Designing an antibody against NIF3 from Cysteiniphilum

Our target is NGG1p interacting factor NIF3 from Cysteiniphilum, possibly just one domain of it. The site combines an acidic stretch of helix, the end of another helix with the loop that follows, and nearby strands and loops.

The target sequence is: MHQIYVYVPESHKEAVKDALFEIGIGEFGGYSHCCWETQGTGQFKPLDGSHPVVGAVGSIHHEPEYKLEFLCDCETKLKKILTALKSSHPYETPAYGVIKLESY

The starting antibody Fv is: VH: EVKLVESGGGLVQPGGSLTLSCATSGFSFSSREMYWVRQTPEKRLEWVAYISSSGDEKYYSDAVKGRFTISRDNAKNTLFLQMSRLKSEDTAVYYCARLNGVFMDYWGQGTSVTVSS VL: DVVMTQTPLSLPVSLGDQASISCRSSQSLPDPRMTGLRHWYLQKPGQSPKLLIYKVSNRASGVPDRFSGSGSGTDFTLKISRVEAEDLGVYFCSQSVELGRTTFGGGTKLEIK

The predicted pose of the binder on its target:
């Protein structure tokens, strides 16, 4: 059993969900399209601010975004899942993770 | 193999109506957002309309808003564009396109619409 | 509205030359991390457009490594390191925007001198 999570802006959260649902993620306990979302604030500072253009000095940004969480038994599908997640995401380098869950 | 096949284009007079279809196969149509995109006689590409995977969300370019309706039949794997009050500037080749979140990964062959007196 | 300015409009080359096509968006991205909204399509003669580069720098399946994309801010660029005959056609840049909208550049016709 795995938990997959990704941070995504509101504008594209449904597109990322759809990409994962298409490959069978979100099927759990007799339901489909299962996802948990939490609204929050992303924070980052662009590193290339060391080469300033007028008005382009690096600064800390705060942007609204969502954490999407999915449970799946997906060990054999992980490469396919991460490909779908990355390709559908509006960021070139999305923040995501995969956690293996213990079974008791 | 992914296939997108448009049909229903033709010659129509200004003020007329036409319905385009896009038959799809080789993928889970009900799990994909879709576009209509048109290519003008000047070869410019213009986004026309968007529909979400469920069909619950629809968006239109300003040029067609109020005149065109995008729809889908997920049971038949078919996308539609109903066009009404057609103008000469609607003359184009119309493509359906499949979205992969943020880009169009497959395009159909196109169907030609000519609006002329 | 977002305007995509693509230059040049026509690019005559000799086979084996390097080619470079530029695209500029009239509007800054609302989040500077959203550079993944920028793509390139190629329309070969007599064909529909096909995806070439997605999310600035990722080659679509079957696209040779002589194609590369880059960009930052409002500007992004497609380069072809050694032009081959199969590369001829019209190149379109695009930017996806919120709510499923996309804007295209005016196109660049790559042709033999």

Antibody residues carry HC for heavy chain or LC for light chain and are numbered sequentially along each; unprefixed residues belong to the target. Every structure and binding outcome here is computed from modeled complexes, and none is measured.

We begin with HC p.Arg32Leu and LC p.Lys55Asn, after which predicted binding deteriorates. Originally, HC Arg32 forms a salt bridge with Glu22, while LC Lys55 hydrogen-bonds to the backbone of Lys86, His89 and Tyr91. The candidate has no reliable pose, so we can only suspect that losing these long, positive side chains is costly. We keep the starting design.

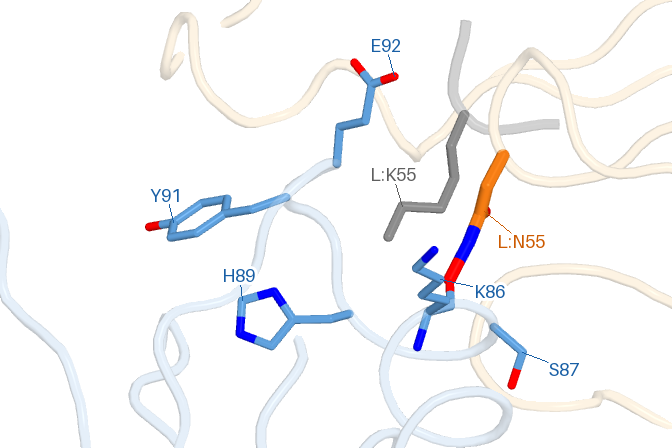
LC p.Lys55Asn near Lys86, Ser87, His89, Tyr91 and Glu92, with the old side chain gray, the new one orange and target residues blue. The close-ups each come from a single predicted structure, whose polar contacts are dashed; the discussion ignores those that don't recur across predictions.

Consider HC p.Ser31Asp with HC p.Asn100Phe: probably far tighter than the best design so far. HC Asp31 still touches Glu22 and adds a hydrogen bond to His33, though it sits near the like-charged Asp18. HC Phe100 trades a hydrogen bond to Ser87 for packing against Ala19, Ala84, Ser87 and Ser88, as HC Phe103 eases off Ser87. Such small residues plausibly leave room for a ring, but either mutation could drive the gain. Both are carried forward.

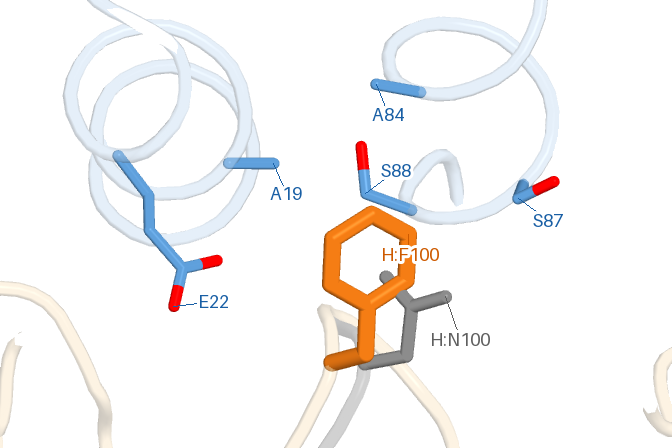
HC p.Asn100Phe beside Ala19, Glu22, Ala84, Ser87 and Ser88.

Next come HC p.Asp31His and LC p.Lys55His, and predicted affinity worsens. HC His31 keeps the His33 bond, avoids the charge clash and reaches Phe21. LC His55 bonds to the backbone of Ser87 and His89, but no longer to Lys86 or Tyr91. A short, mostly neutral histidine may serve those backbone oxygens less well than lysine. We keep neither mutation.

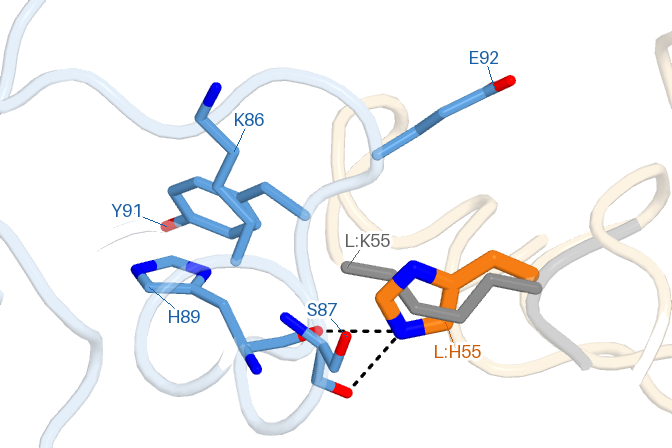
LC p.Lys55His with Lys86, Ser87, His89, Tyr91 and Glu92.

The expected effect of LC p.Gly36Asp with LC p.Leu37Asp is strongly detrimental. LC Leu37 had rested on Pro90, and LC Gly36 had grazed Pro90 and Glu92. No dependable pose emerges, but carboxylates seem poor partners for a nonpolar proline and an acidic glutamate. The pair is dropped.

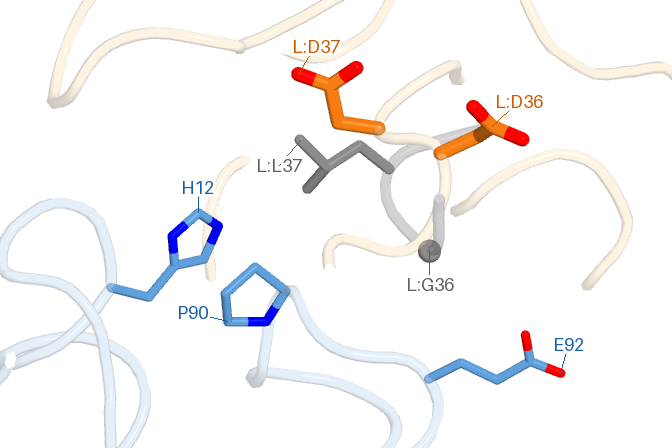
LC p.Gly36Asp and LC p.Leu37Asp near His12, Pro90 and Glu92.

When HC p.Phe100Val and HC p.Phe103Met enter the best design so far, modeled binding declines. HC Met103 packs against Ser87, which its predecessor only brushed. HC Val100 retains Ser87 and Ser88 but loses Ala19 and Ala84, suggesting that valine is too small to span this patch. Both phenylalanines stay.

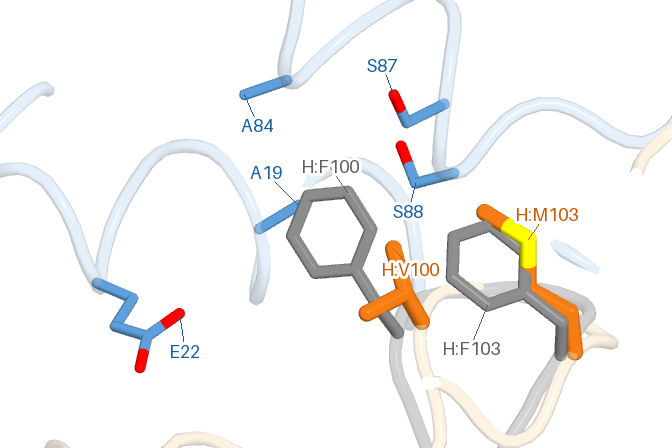
HC p.Phe100Val and HC p.Phe103Met with Ala19, Glu22, Ala84, Ser87 and Ser88.

Applying HC p.Phe100Val with LC p.Glu98Asp yields a much looser predicted binder, which we discard. The ring is gone again, and now the complex cannot be placed with confidence. LC Glu98 had no stable target contact, so the contacts don't explain why this pairing fares so poorly.

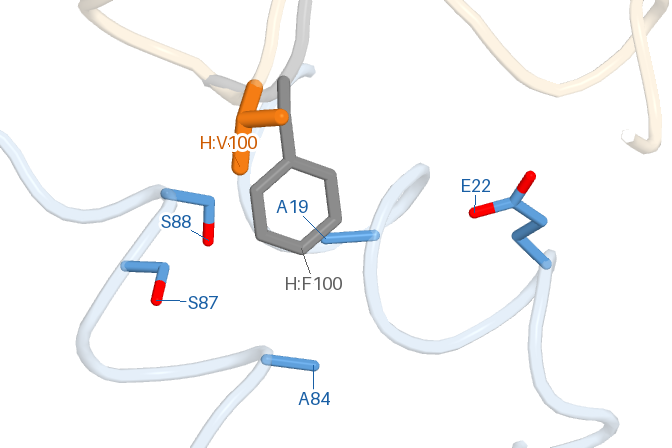
HC p.Phe100Val amid Ala19, Glu22, Ala84, Ser87 and Ser88.

After LC p.Arg33Lys alone, predicted binding deteriorates. Lysine preserves the salt bridge with Glu65 and the packing on Phe44 and Tyr91, but loses the hydrogen bond to Tyr91. Charge alone is apparently insufficient: arginine's broad guanidinium group can serve several partners at once. Arginine stays.

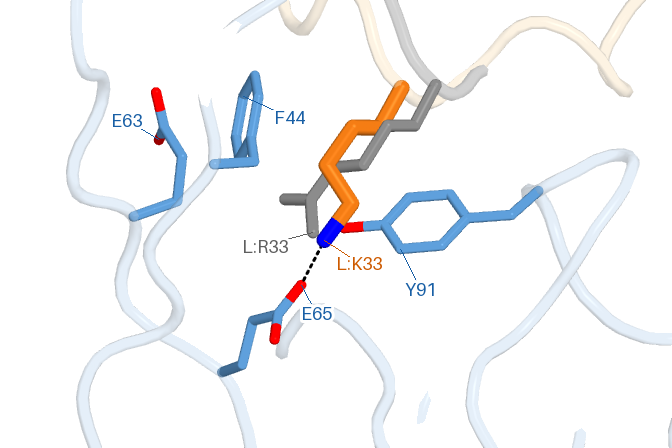
LC p.Arg33Lys with Phe44, Glu63, Glu65 and Tyr91.

Now take LC p.Arg33Tyr: probably far looser than the best design so far. There is no trustworthy pose to inspect. Tyrosine might seem suited to Phe44 and Tyr91, but it cannot form the salt bridge with Glu65, which may be why it fares worse than lysine. Again we retain arginine.

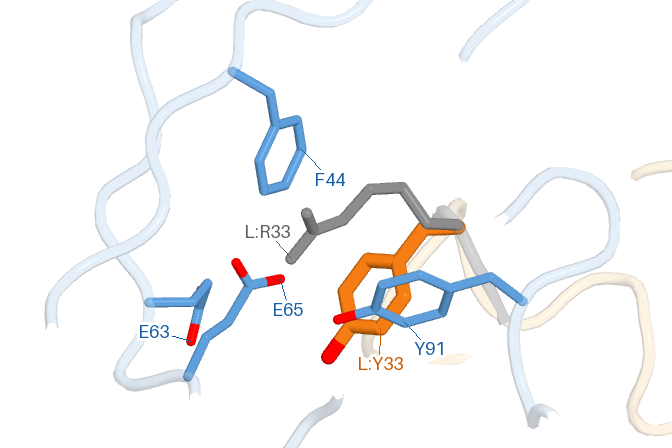
LC p.Arg33Tyr, laid onto the earlier design's pose, with Phe44, Glu63, Glu65 and Tyr91.

Next come HC p.Glu33Gln and LC p.Gly36Ser, and predicted affinity improves. HC Glu33 had pressed its negative charge against Asp18; glutamine hydrogen-bonds to that residue instead, still touching Ala15. LC Ser36 packs against Glu92, although LC Asp31 loses its bond to Tyr91. Turning repulsion into a hydrogen bond is an attractive explanation, but neither mutation is tested alone. Both are carried forward.

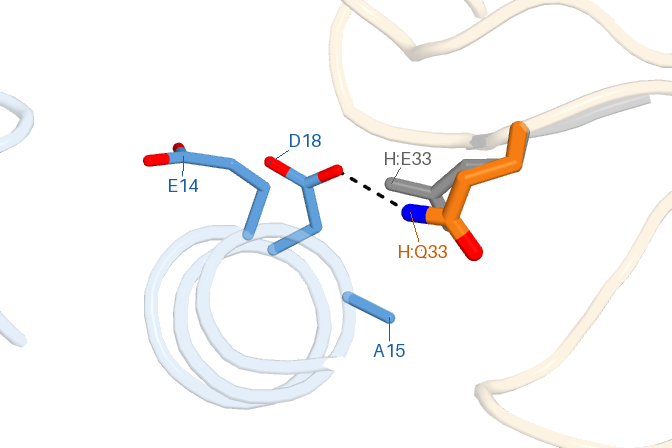
HC p.Glu33Gln beside Glu14, Ala15 and Asp18.

The expected effect of HC p.Arg32Leu with HC p.Val102Thr is strongly detrimental. HC Leu32 touches Asp18 and Glu22 but cannot make a salt bridge, and HC Arg98 pairs with Glu22 instead. HC Thr102 gives up valine's packing on Pro90 and only skims His12. A greasy residue now faces acids and a polar one has left the proline; either could hurt. Neither is kept.

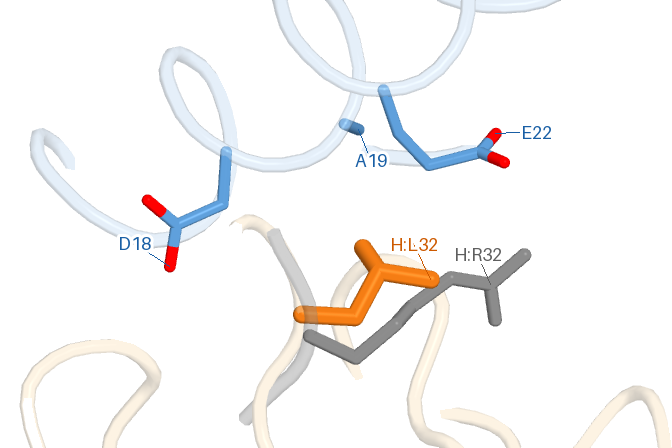
HC p.Arg32Leu with Asp18, Ala19 and Glu22.

When HC p.Gln33Lys and LC p.Thr35Leu are introduced, modeled binding declines sharply. HC Gln33 had hydrogen-bonded to Asp18, and LC Thr35 to Glu92. Lysine looks complementary to Asp18, whereas leucine cannot replace threonine's hydroxyl, but without a credible pose we cannot apportion the loss. We set both aside.

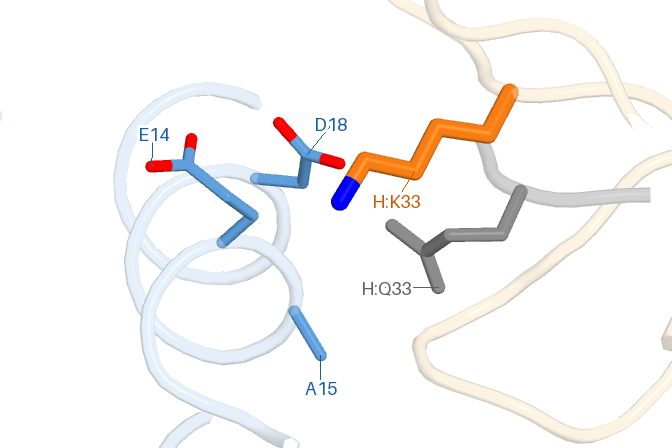
HC p.Gln33Lys near Glu14, Ala15 and Asp18.

Applying HC p.Ser53Glu with LC p.Leu99His yields a much looser predicted binder. HC Ser53's hydrogen bond to Asp18 gives way to a like-charge encounter, and HC Gln33 loses its bond there too. LC His99 abandons leucine's packing on His12. Repulsion may be unsettling the acidic helix's partners, since HC Asp31 and HC Arg32 also lose packing on Glu22. This candidate is dropped.

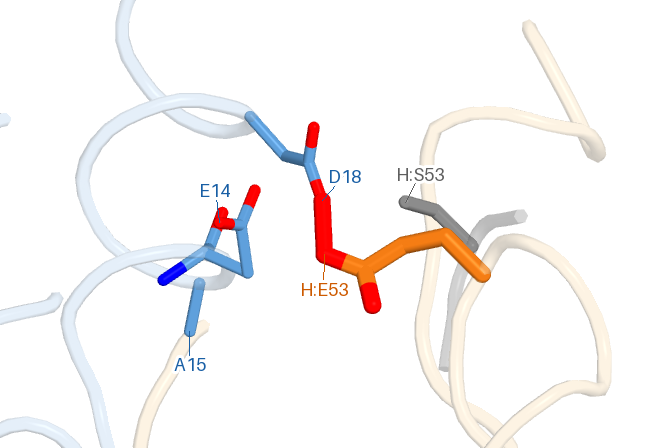
HC p.Ser53Glu beside Glu14, Ala15 and Asp18.

After HC p.Asp31Ser and HC p.Phe100Asn, which restore the starting residues, predicted binding deteriorates. The His33 bond disappears, HC Asn100 offers only a hydrogen bond to the Ser87 backbone, and HC Val102 leaves Pro90. This supports keeping the earlier pair, as we do, without separating their contributions.

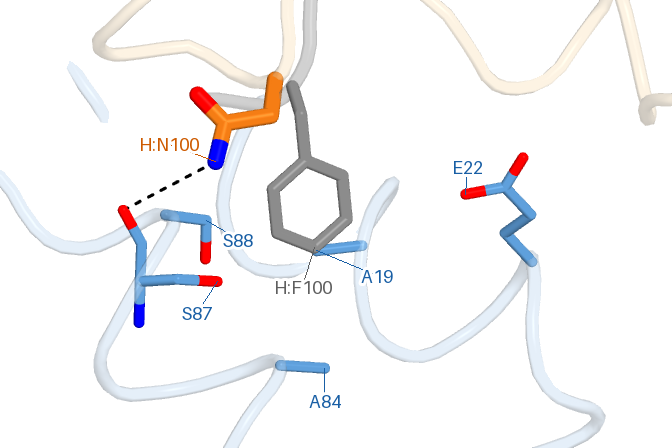
HC p.Phe100Asn with Ala19, Glu22, Ala84, Ser87 and Ser88.

Consider HC p.Leu99Asn alone: probably tighter than the best design so far. Neither residue holds a lasting contact with the target, so contacts don't explain the gain. It might shape the CDR-H3 loop that presents HC Phe100, but that is conjecture. We carry it forward.

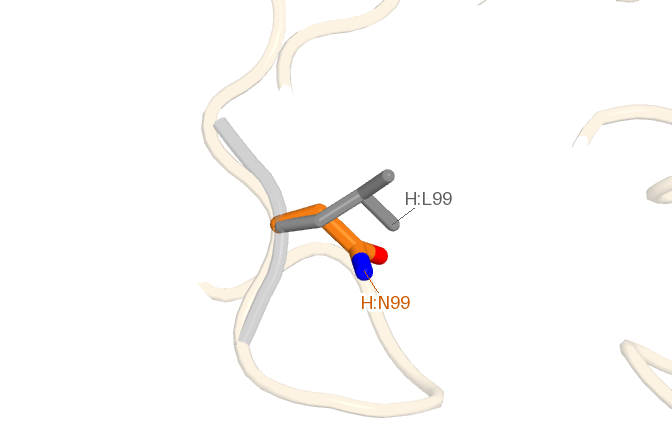
HC p.Leu99Asn, with no target residue close enough to draw.

Next come HC p.Gly101Lys and LC p.Leu29Tyr, and predicted affinity worsens greatly. HC Gly101 had lightly touched Ala15 and Ser88, and LC Leu29 had brushed Val53. The model finds no convincing pose; larger side chains may crowd the interface, or the loop may need glycine's flexibility. Neither is kept.

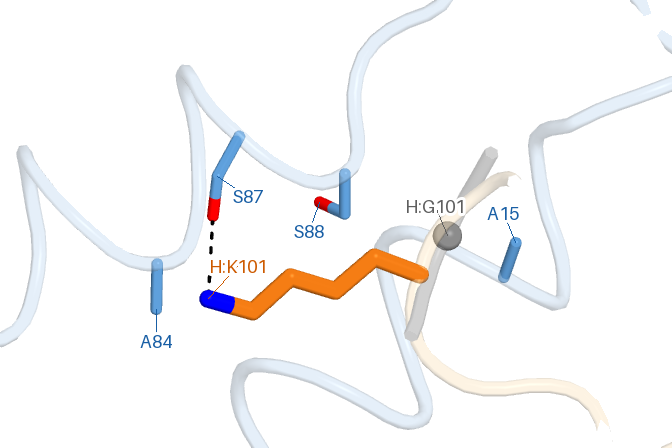
HC p.Gly101Lys near Ala15, Ala84, Ser87 and Ser88.

The best design overall combines HC p.Ser31Asp, HC p.Glu33Gln, HC p.Leu99Asn, HC p.Asn100Phe and LC p.Gly36Ser. It has a confidently modeled interface and is predicted to bind far better than the start.

Its sequence is: VH: EVKLVESGGGLVQPGGSLTLSCATSGFSFSDRQMYWVRQTPEKRLEWVAYISSSGDEKYYSDAVKGRFTISRDNAKNTLFLQMSRLKSEDTAVYYCARNFGVFMDYWGQGTSVTVSS VL: DVVMTQTPLSLPVSLGDQASISCRSSQSLPDPRMTSLRHWYLQKPGQSPKLLIYKVSNRASGVPDRFSGSGSGTDFTLKISRVEAEDLGVYFCSQSVELGRTTFGGGTKLEIK

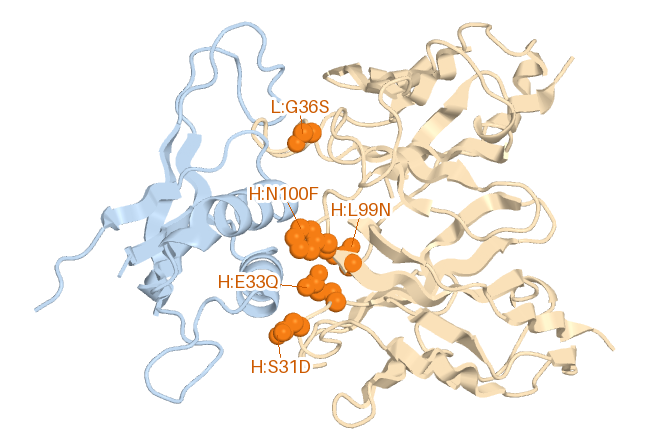
The whole final complex, with the target pale blue, the binder pale orange and side chains that differ from the start as orange spheres.

So what does this target want? The predictions favor arginine at LC 33, linking Glu65, Phe44 and Tyr91, and the indirectly acting asparagine at HC 99; these rest on single mutations. From paired mutations, they favor a large aromatic at HC 100 over Ala19, Ala84, Ser87 and Ser88, and neutral hydrogen-bond donors at HC 33 and HC 53 facing Asp18. They also favor aspartate at HC 31 for His33, arginine at HC 32 for Glu22, and lysine at LC 55 for the backbone around Lys86 and His89. Pro90 appears to suit nonpolar partners at HC 102 and LC 37, and Glu92 small polar ones at LC 35 and LC 36.

The predictions argue against glutamate facing Asp18, acids beside Pro90 and Glu92, replacing those long basic side chains, shrinking HC Phe100 and, more tentatively, adding bulk at HC 101 or LC 29.